# Antibody Fv designs against ChaB

The target is the cation transport regulator ChaB from Cyanophyceae: MDEQGKDKLPSEVTDKLMDGADQIFMAAFKNGQGDGLSREAALQVAWNSIKQGFVRHDDGSWHRKTSPDDRVLGSGVGGSAS

The starting Fv, numbered sequentially along each chain, is: VH: QVQLVQSGAEVKKPGASVKVSCKVSGYTIDFLGVHWVRQAPGKGLEWMGGFNNSLGLKIYAQKFQGRVTMTEDTSTDTAYMELSSLRSEDTAVYYCATSVYLDLTAADFDPWGQGTLVTVSS VL: QSVVTQPPSVSAAPGQKVTISCSGSSSNIGSDSVSWYQQLPGTAPKLLIYDDDDRESGIPDRFSGSKSGTSATLGITGLQTGDEADYYCGTRDSSTKSAVFGGGTKLTVL

Computed backbone of the complex, before any changes:
Amino acid sequence: MDEQGKDKLPSEVTDKLMDGADQIFMAAFKNGQGDGLSREAALQVAWNSIKQGFVRHDDGSWHRKTSPDDRVLGSGVGGSAS
Amino acid sequence: QVQLVQSGAEVKKPGASVKVSCKVSGYTIDFLGVHWVRQAPGKGLEWMGGFNNSLGLKIYAQKFQGRVTMTEDTSTDTAYMELSSLRSEDTAVYYCATSVYLDLTAADFDPWGQGTLVTVSS
Amino acid sequence: QSVVTQPPSVSAAPGQKVTISCSGSSSNIGSDSVSWYQQLPGTAPKLLIYDDDDRESGIPDRFSGSKSGTSATLGITGLQTGDEADYYCGTRDSSTKSAVFGGGTKLTVL
């Protein structure tokens, strides 16, 4: 039950989820699964949790909202994975 | 629920390129990891690469570096995989698939597209 | 050849039990989660097991997964003719930062 190794995110992901966003994402995802949500629904809940307190910068990284302007402007939409 | 629908089968000559599409419905592609996996006739599954637009991450398998380009159009929720300089060994079914983890390389793909047969013959 | 290996085939009679192994290294199975897929003839792969031992929604409990060290195992009990398929394990390889699949195992139900 307590297999900490399978809960780790690789560094290339944690480098994009700043200010504790990686921990919040994983906690929300696991709580959703513990509540019986499908993996798809748990993913949606986890992202909704991130969007409440974090903004996406142009390079795809997510940072904690620090001001009303940060919450309104948003960022990270210019980086294409294509 | 998320669903993936791919473009139809293609027949190509060696040296050409192919671009396969993968239309996502049920959620925005902007917050999904999208991966491409191929399977040659009678062979196993081979991961080609993936991207996660929500994190601005894209990784190609070493074997395909320089020949593969993976893109997406978030306005149409469509992912694309383009493979250039085709050879007969590239004949395969090409699948798109999504991942629930943020890790682009976690092998927990669900759901999968129906597959697109690409045949390379002279 | 895949860096993660599976037996090429296994067989058992209806109602019996079978296991399918998946052997890797410390850079993949030993340090990362393992998933299992069923591929019925002519269809896309279907996720059965993720995170080593968690069943995907809708997968019956006669499918089970486990991991020990650098090896993983898919167990199937109460075999049915509809279980005849190819089975793949999948994992992450940290040294190449890539997803990797085992070579696949053909299950025949005799």

All structures and effects described here are computed, and none comes from a binding measurement.

## CDR-H2, CDR-H3 and the light-chain edge

Round 1 applies heavy-chain L57Y + light-chain D53N to the starting design, the first reference, and predicted affinity is lower. Heavy-chain Leu57 rests against target Val13 and Lys16, while light-chain Asp53 only grazes the target. The variant has no reliable pose, so a poor fit for the larger tyrosine is only a possibility.

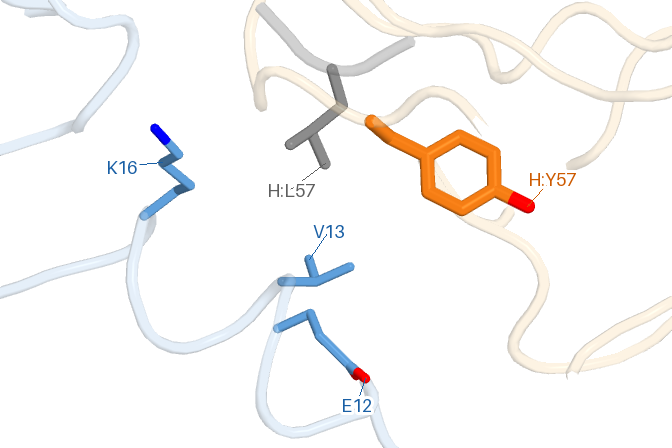
Heavy-chain L57Y near target Glu12, Val13 and Lys16, with the old side chain gray, the new one orange and target residues blue. Throughout, dashed lines are the polar contacts of just the one model drawn; some don't hold up in repeat predictions, and the text doesn't count them.

In round 2, heavy-chain L102K + light-chain Y50H leaves predicted affinity about the same, and the reference stays. Heavy-chain Leu102 contacts target Val13, Leu17, Phe25 and Trp47; lysine instead lies against target Leu9 and Met26 and hydrogen-bonds to the Lys8 backbone. Light-chain His50 loses the tyrosine's hydrogen bond to target Gln33 and most of its contact with Arg39. New contacts, including heavy-chain Leu55 on target Trp47, may offset the losses.

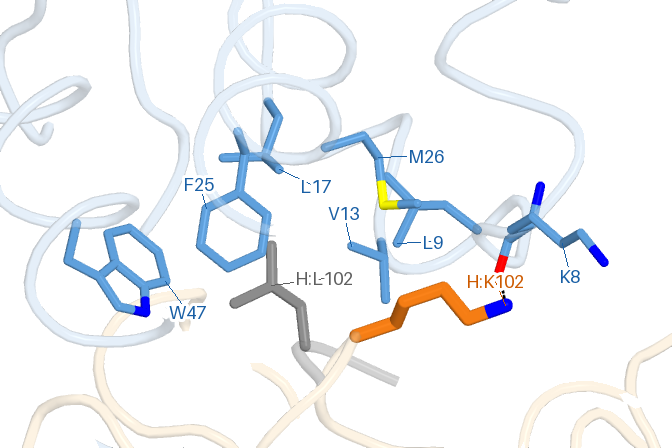
Heavy-chain L102K among target Lys8, Leu9, Val13, Phe25, Met26 and Trp47.

With light-chain D51W + E56Y in round 3, the modelled interaction gets weaker. Light-chain Asp51 is peripheral, but Glu56 forms a salt bridge with target Arg39 that tyrosine cannot make. No dependable pose emerges to show which mutation matters.

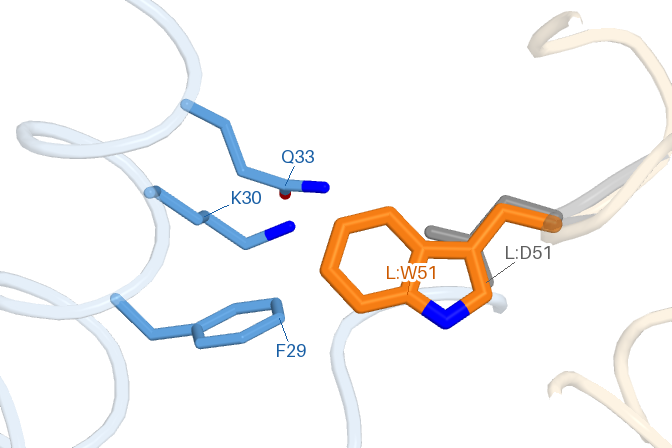
Light-chain D51W, overlaid on the reference pose, near target Phe29, Lys30 and Gln33.

## CDR-H2 beside target Trp47

Round 4, heavy-chain S54D + light-chain D51E, gives a much poorer predicted binder. Heavy-chain Ser54 sits against target Trp47 and makes a backbone hydrogen bond to Trp62. A carboxylate may be unwelcome beside these rings, though the variant's placement is too uncertain to confirm it.

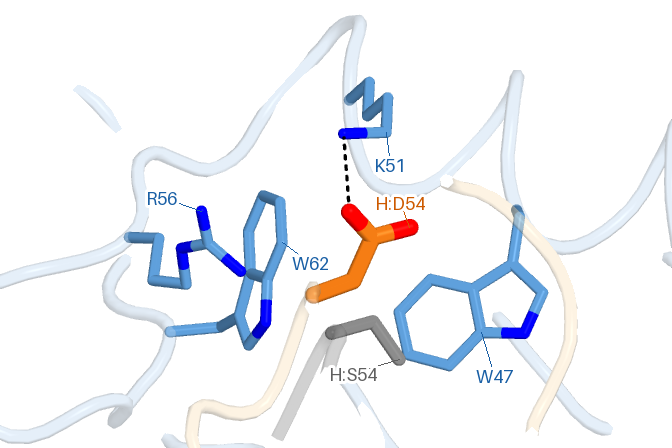
Heavy-chain S54D near target Trp47, Lys51, Arg56 and Trp62.

Round 5 combines heavy-chain S54A + Y101T + light-chain D54K. Predicted affinity is much higher, and this becomes the reference. Heavy-chain Ala54 keeps both of the serine's contacts, and its methyl group plausibly suits target Trp47, which heavy-chain Leu55 now also reaches. Heavy-chain Thr101 gives up the tyrosine's packing on target Phe29, and light-chain position 54 has no stable contact before or after. Light-chain Glu56 and Arg92 lose their salt bridges to target Arg39 and Glu12. The contacts do not fully explain the gain or single out one mutation.

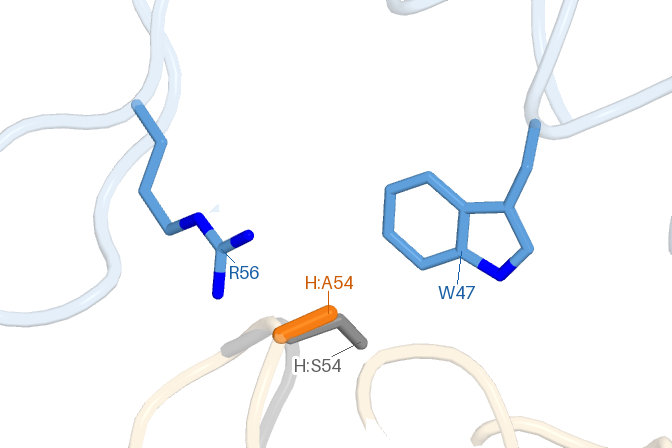
Heavy-chain S54A beside target Trp47 and Arg56.

In round 6, heavy-chain L55F + light-chain S31P + D52W is computed to be strongly unfavorable. Heavy-chain Leu55 nestles against target Lys16, Leu17 and Trp47. Phenylalanine also reaches target Val13 and Trp62, but loses the backbone hydrogen bond to Lys16. Heavy-chain Leu57, Val100 and Asp108 each lose packing, suggesting that the ring may unseat other parts of the interface. Neither new light-chain residue makes steady contact.

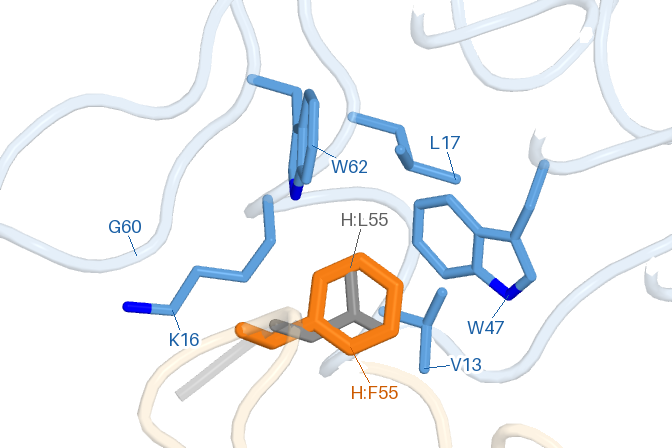
Heavy-chain L55F among target Val13, Lys16, Leu17, Trp47 and Trp62.

## CDR-H1 and CDR-H3

Heavy-chain Y27E + L32Y + D103N lowers predicted affinity in round 7. Heavy-chain Glu27 replaces ring packing on target Gln44 with a hydrogen bond, Tyr32 only brushes the target, and Asn103 stays on target Pro10. The pose moves, and heavy-chain Val2, Asp30 and Val100 lose contacts, which may outweigh new backbone hydrogen bonds to target Arg56.

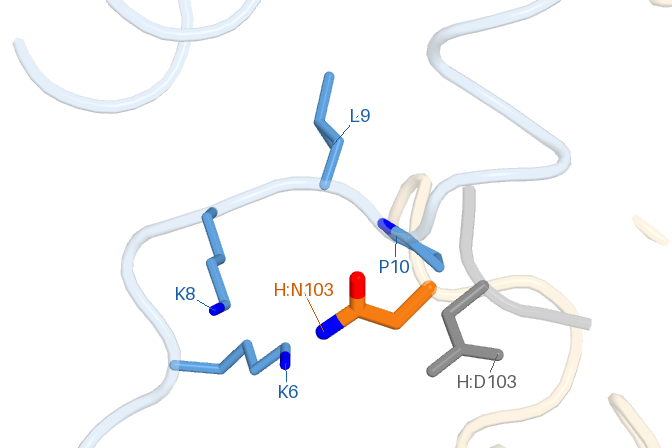
Heavy-chain D103N near target Lys6, Lys8, Leu9 and Pro10.

Round 8 tries heavy-chain Y27D + F31R + L102F, and the modelled interaction gets much weaker. The mutations remove the ring on target Gln44, enlarge a residue in the hydrophobic patch around target Phe25, and replace heavy-chain Phe31, which lies against target Trp47, Lys51 and Trp62. Arginine there could be repelled by the lysine, but the new pose is unresolved.

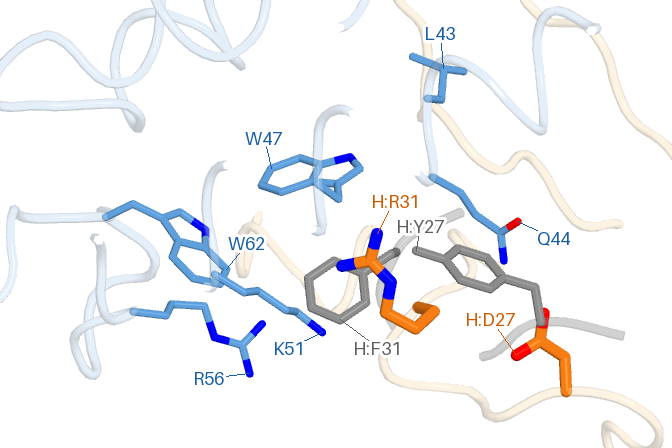
Heavy-chain F31R + Y27D near target Gln44, Trp47, Lys51 and Trp62.

## CDR-H2 beside target Lys16

Heavy-chain G56D + light-chain S33D, in round 9, makes a better predicted binder and is carried forward. Where glycine only skims the target, heavy-chain Asp56 forms a backbone hydrogen bond to target Lys16, whose positive charge may also suit it. Heavy-chain Asn53 and Ala54 gain backbone hydrogen bonds to target Arg56, while heavy-chain Asp30 loses its salt bridge there. Light-chain position 33 still has no steady contact, so CDR-H2 is the likelier source of the gain.

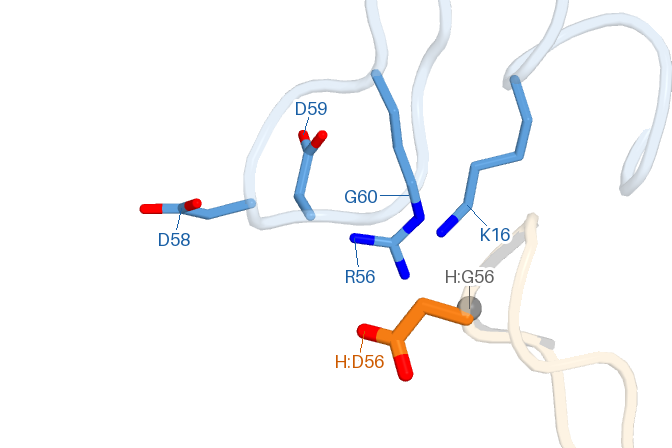
Heavy-chain G56D near target Lys16, Arg56, Asp59 and Gly60.

For round 10, heavy-chain L55Q + light-chain Y50L + D52E, predicted affinity is much lower. Glutamine puts a polar amide where leucine meets target Val13, Lys16 and Leu17, and light-chain Y50L removes the ring on target Arg39. Either could be costly; the model finds no trustworthy arrangement.

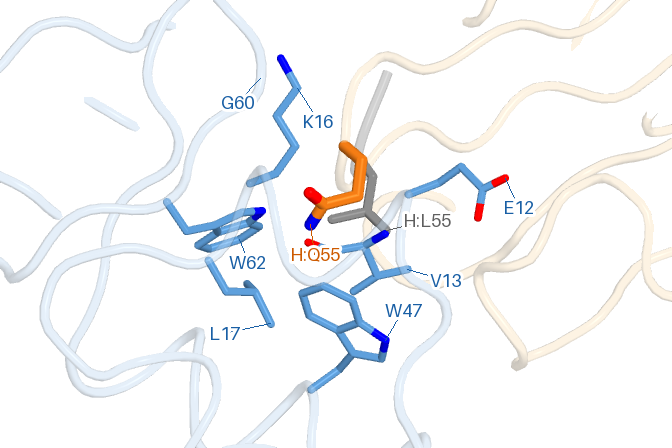
Heavy-chain L55Q among target Val13, Lys16, Leu17 and Trp47.

Round 11 introduces heavy-chain F31G + L55I, which is computed to be very unfavorable. Heavy-chain Gly31 makes a backbone hydrogen bond to target Trp47 but has no side chain to cover the two tryptophans. Heavy-chain Ile55 keeps target Val13 and Lys16 but misses Leu17. The pose shifts and heavy-chain Asp56 loses its bond to target Lys16. A new salt bridge from heavy-chain Asp30 to target Lys51 apparently cannot compensate.

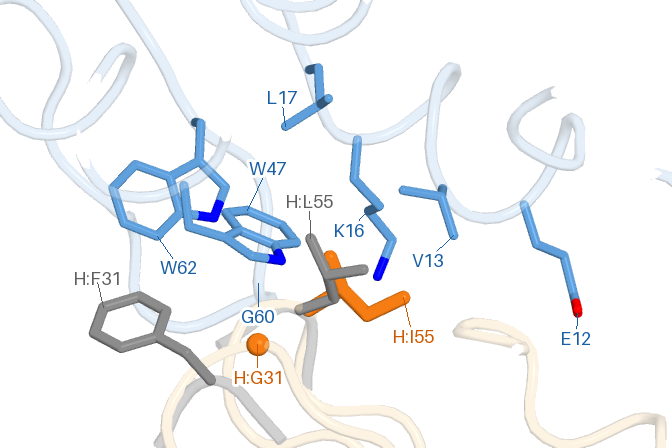
Heavy-chain L55I + F31G with target Val13, Lys16, Leu17, Trp47 and Trp62.

The round 12 variant, heavy-chain L55R + D103S, is a far poorer predicted binder. Arginine brings positive charge to a largely nonpolar site beside target Lys16, and serine shortens the side chain on target Pro10. A charge mismatch is plausible, but there is no reliable pose to check.

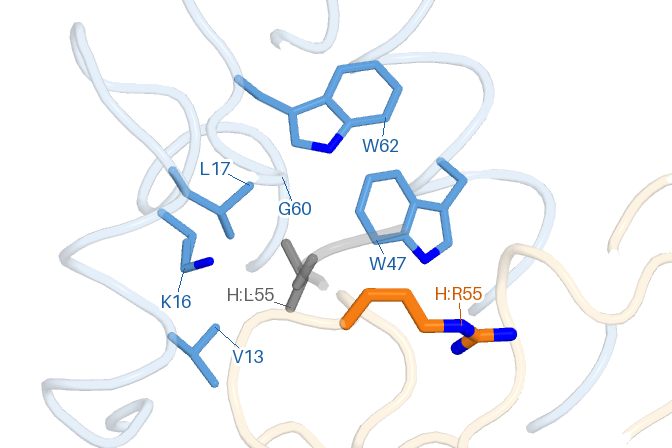
Heavy-chain L55R, overlaid on the reference pose, near target Val13, Lys16, Leu17 and Trp47.

## Heavy-chain loops around target Arg56 and Trp47

In round 13, heavy-chain I29M + N53D raises predicted affinity and becomes the reference. Heavy-chain Asp53 keeps the backbone hydrogen bond to target Arg56 and may add electrostatic attraction, although no salt bridge appears. Heavy-chain position 29 has no steady target contact with either residue. Target Glu40 gains packing from heavy-chain Val100, but also a nearby like charge, heavy-chain Asp110.

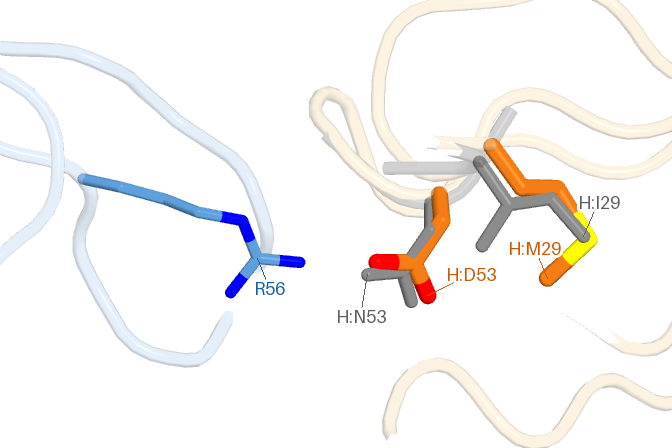
Heavy-chain N53D + I29M with target Arg56.

The modelled interaction gets far weaker with heavy-chain F31A + D53Y + V100H in round 14. Heavy-chain Ala31 retains only glancing contact, and Tyr53 adds packing on target Arg56 but removes the negative charge. Heavy-chain Val100 touches target Phe29, Arg39, Glu40 and Leu43, whereas histidine keeps only Arg39, with a hydrogen bond. Lost nonpolar packing is a likely cause.

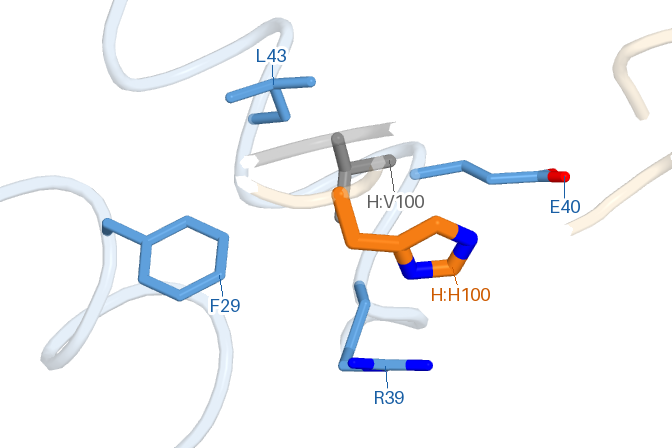
Heavy-chain V100H among target Phe29, Arg39, Glu40 and Leu43.

Round 15 tests heavy-chain F31N + L55E + L102M, and predicted affinity is much lower. Polar groups replace two hydrophobic side chains on target Trp47, while methionine replaces the leucine on target Leu9, Val13 and Phe25. With no dependable pose, their separate effects remain unknown.

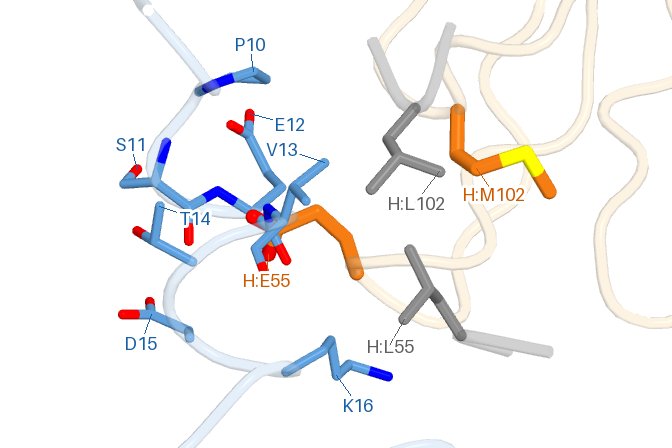
Heavy-chain L55E + L102M, overlaid on the reference pose, near target Pro10, Glu12, Val13 and Lys16.

## The whole interface

The round 13 design is the best overall, with a confidently modelled interface and much higher predicted affinity than the start. It carries heavy-chain I29M + N53D + S54A + G56D + Y101T and light-chain S33D + D54K.

Its sequence is: VH: QVQLVQSGAEVKKPGASVKVSCKVSGYTMDFLGVHWVRQAPGKGLEWMGGFNDALDLKIYAQKFQGRVTMTEDTSTDTAYMELSSLRSEDTAVYYCATSVTLDLTAADFDPWGQGTLVTVSS VL: QSVVTQPPSVSAAPGQKVTISCSGSSSNIGSDDVSWYQQLPGTAPKLLIYDDDKRESGIPDRFSGSKSGTSATLGITGLQTGDEADYYCGTRDSSTKSAVFGGGTKLTVL

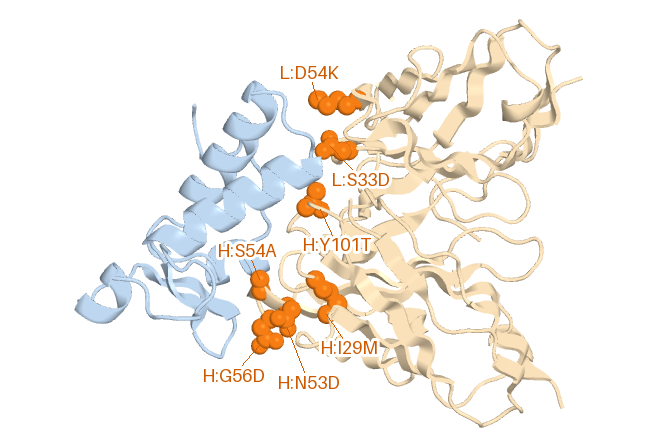
The final complex, with the target pale blue, the binder pale orange and side chains that differ from the start as orange spheres.

The predictions favor a hydrophobic heavy-chain core: an aromatic Phe31 against target Trp47, Lys51 and Trp62, a small Ala54 on Trp47, and Leu55 against Lys16, Leu17 and Trp47. Heavy-chain Leu57, Val100 and Leu102 extend this packing to target Val13, Phe29 and Phe25, although position 102 accepts lysine in one combination.

Around that core, they favor heavy-chain Asp53 and Asp56 near target Arg56 and Lys16. The best design also keeps rings at heavy-chain Tyr27 and light-chain Tyr50, on target Gln44 and Arg39, and has salt bridges from heavy-chain Asp108 to target Arg39 and from light-chain Lys97 to target Glu12.

The changes to avoid are small or polar residues at heavy-chain position 31, charge at heavy-chain position 54, and any of the tested substitutes for heavy-chain Leu55, even hydrophobic ones. Every round changes several residues, so these predicted preferences are inferences from combinations.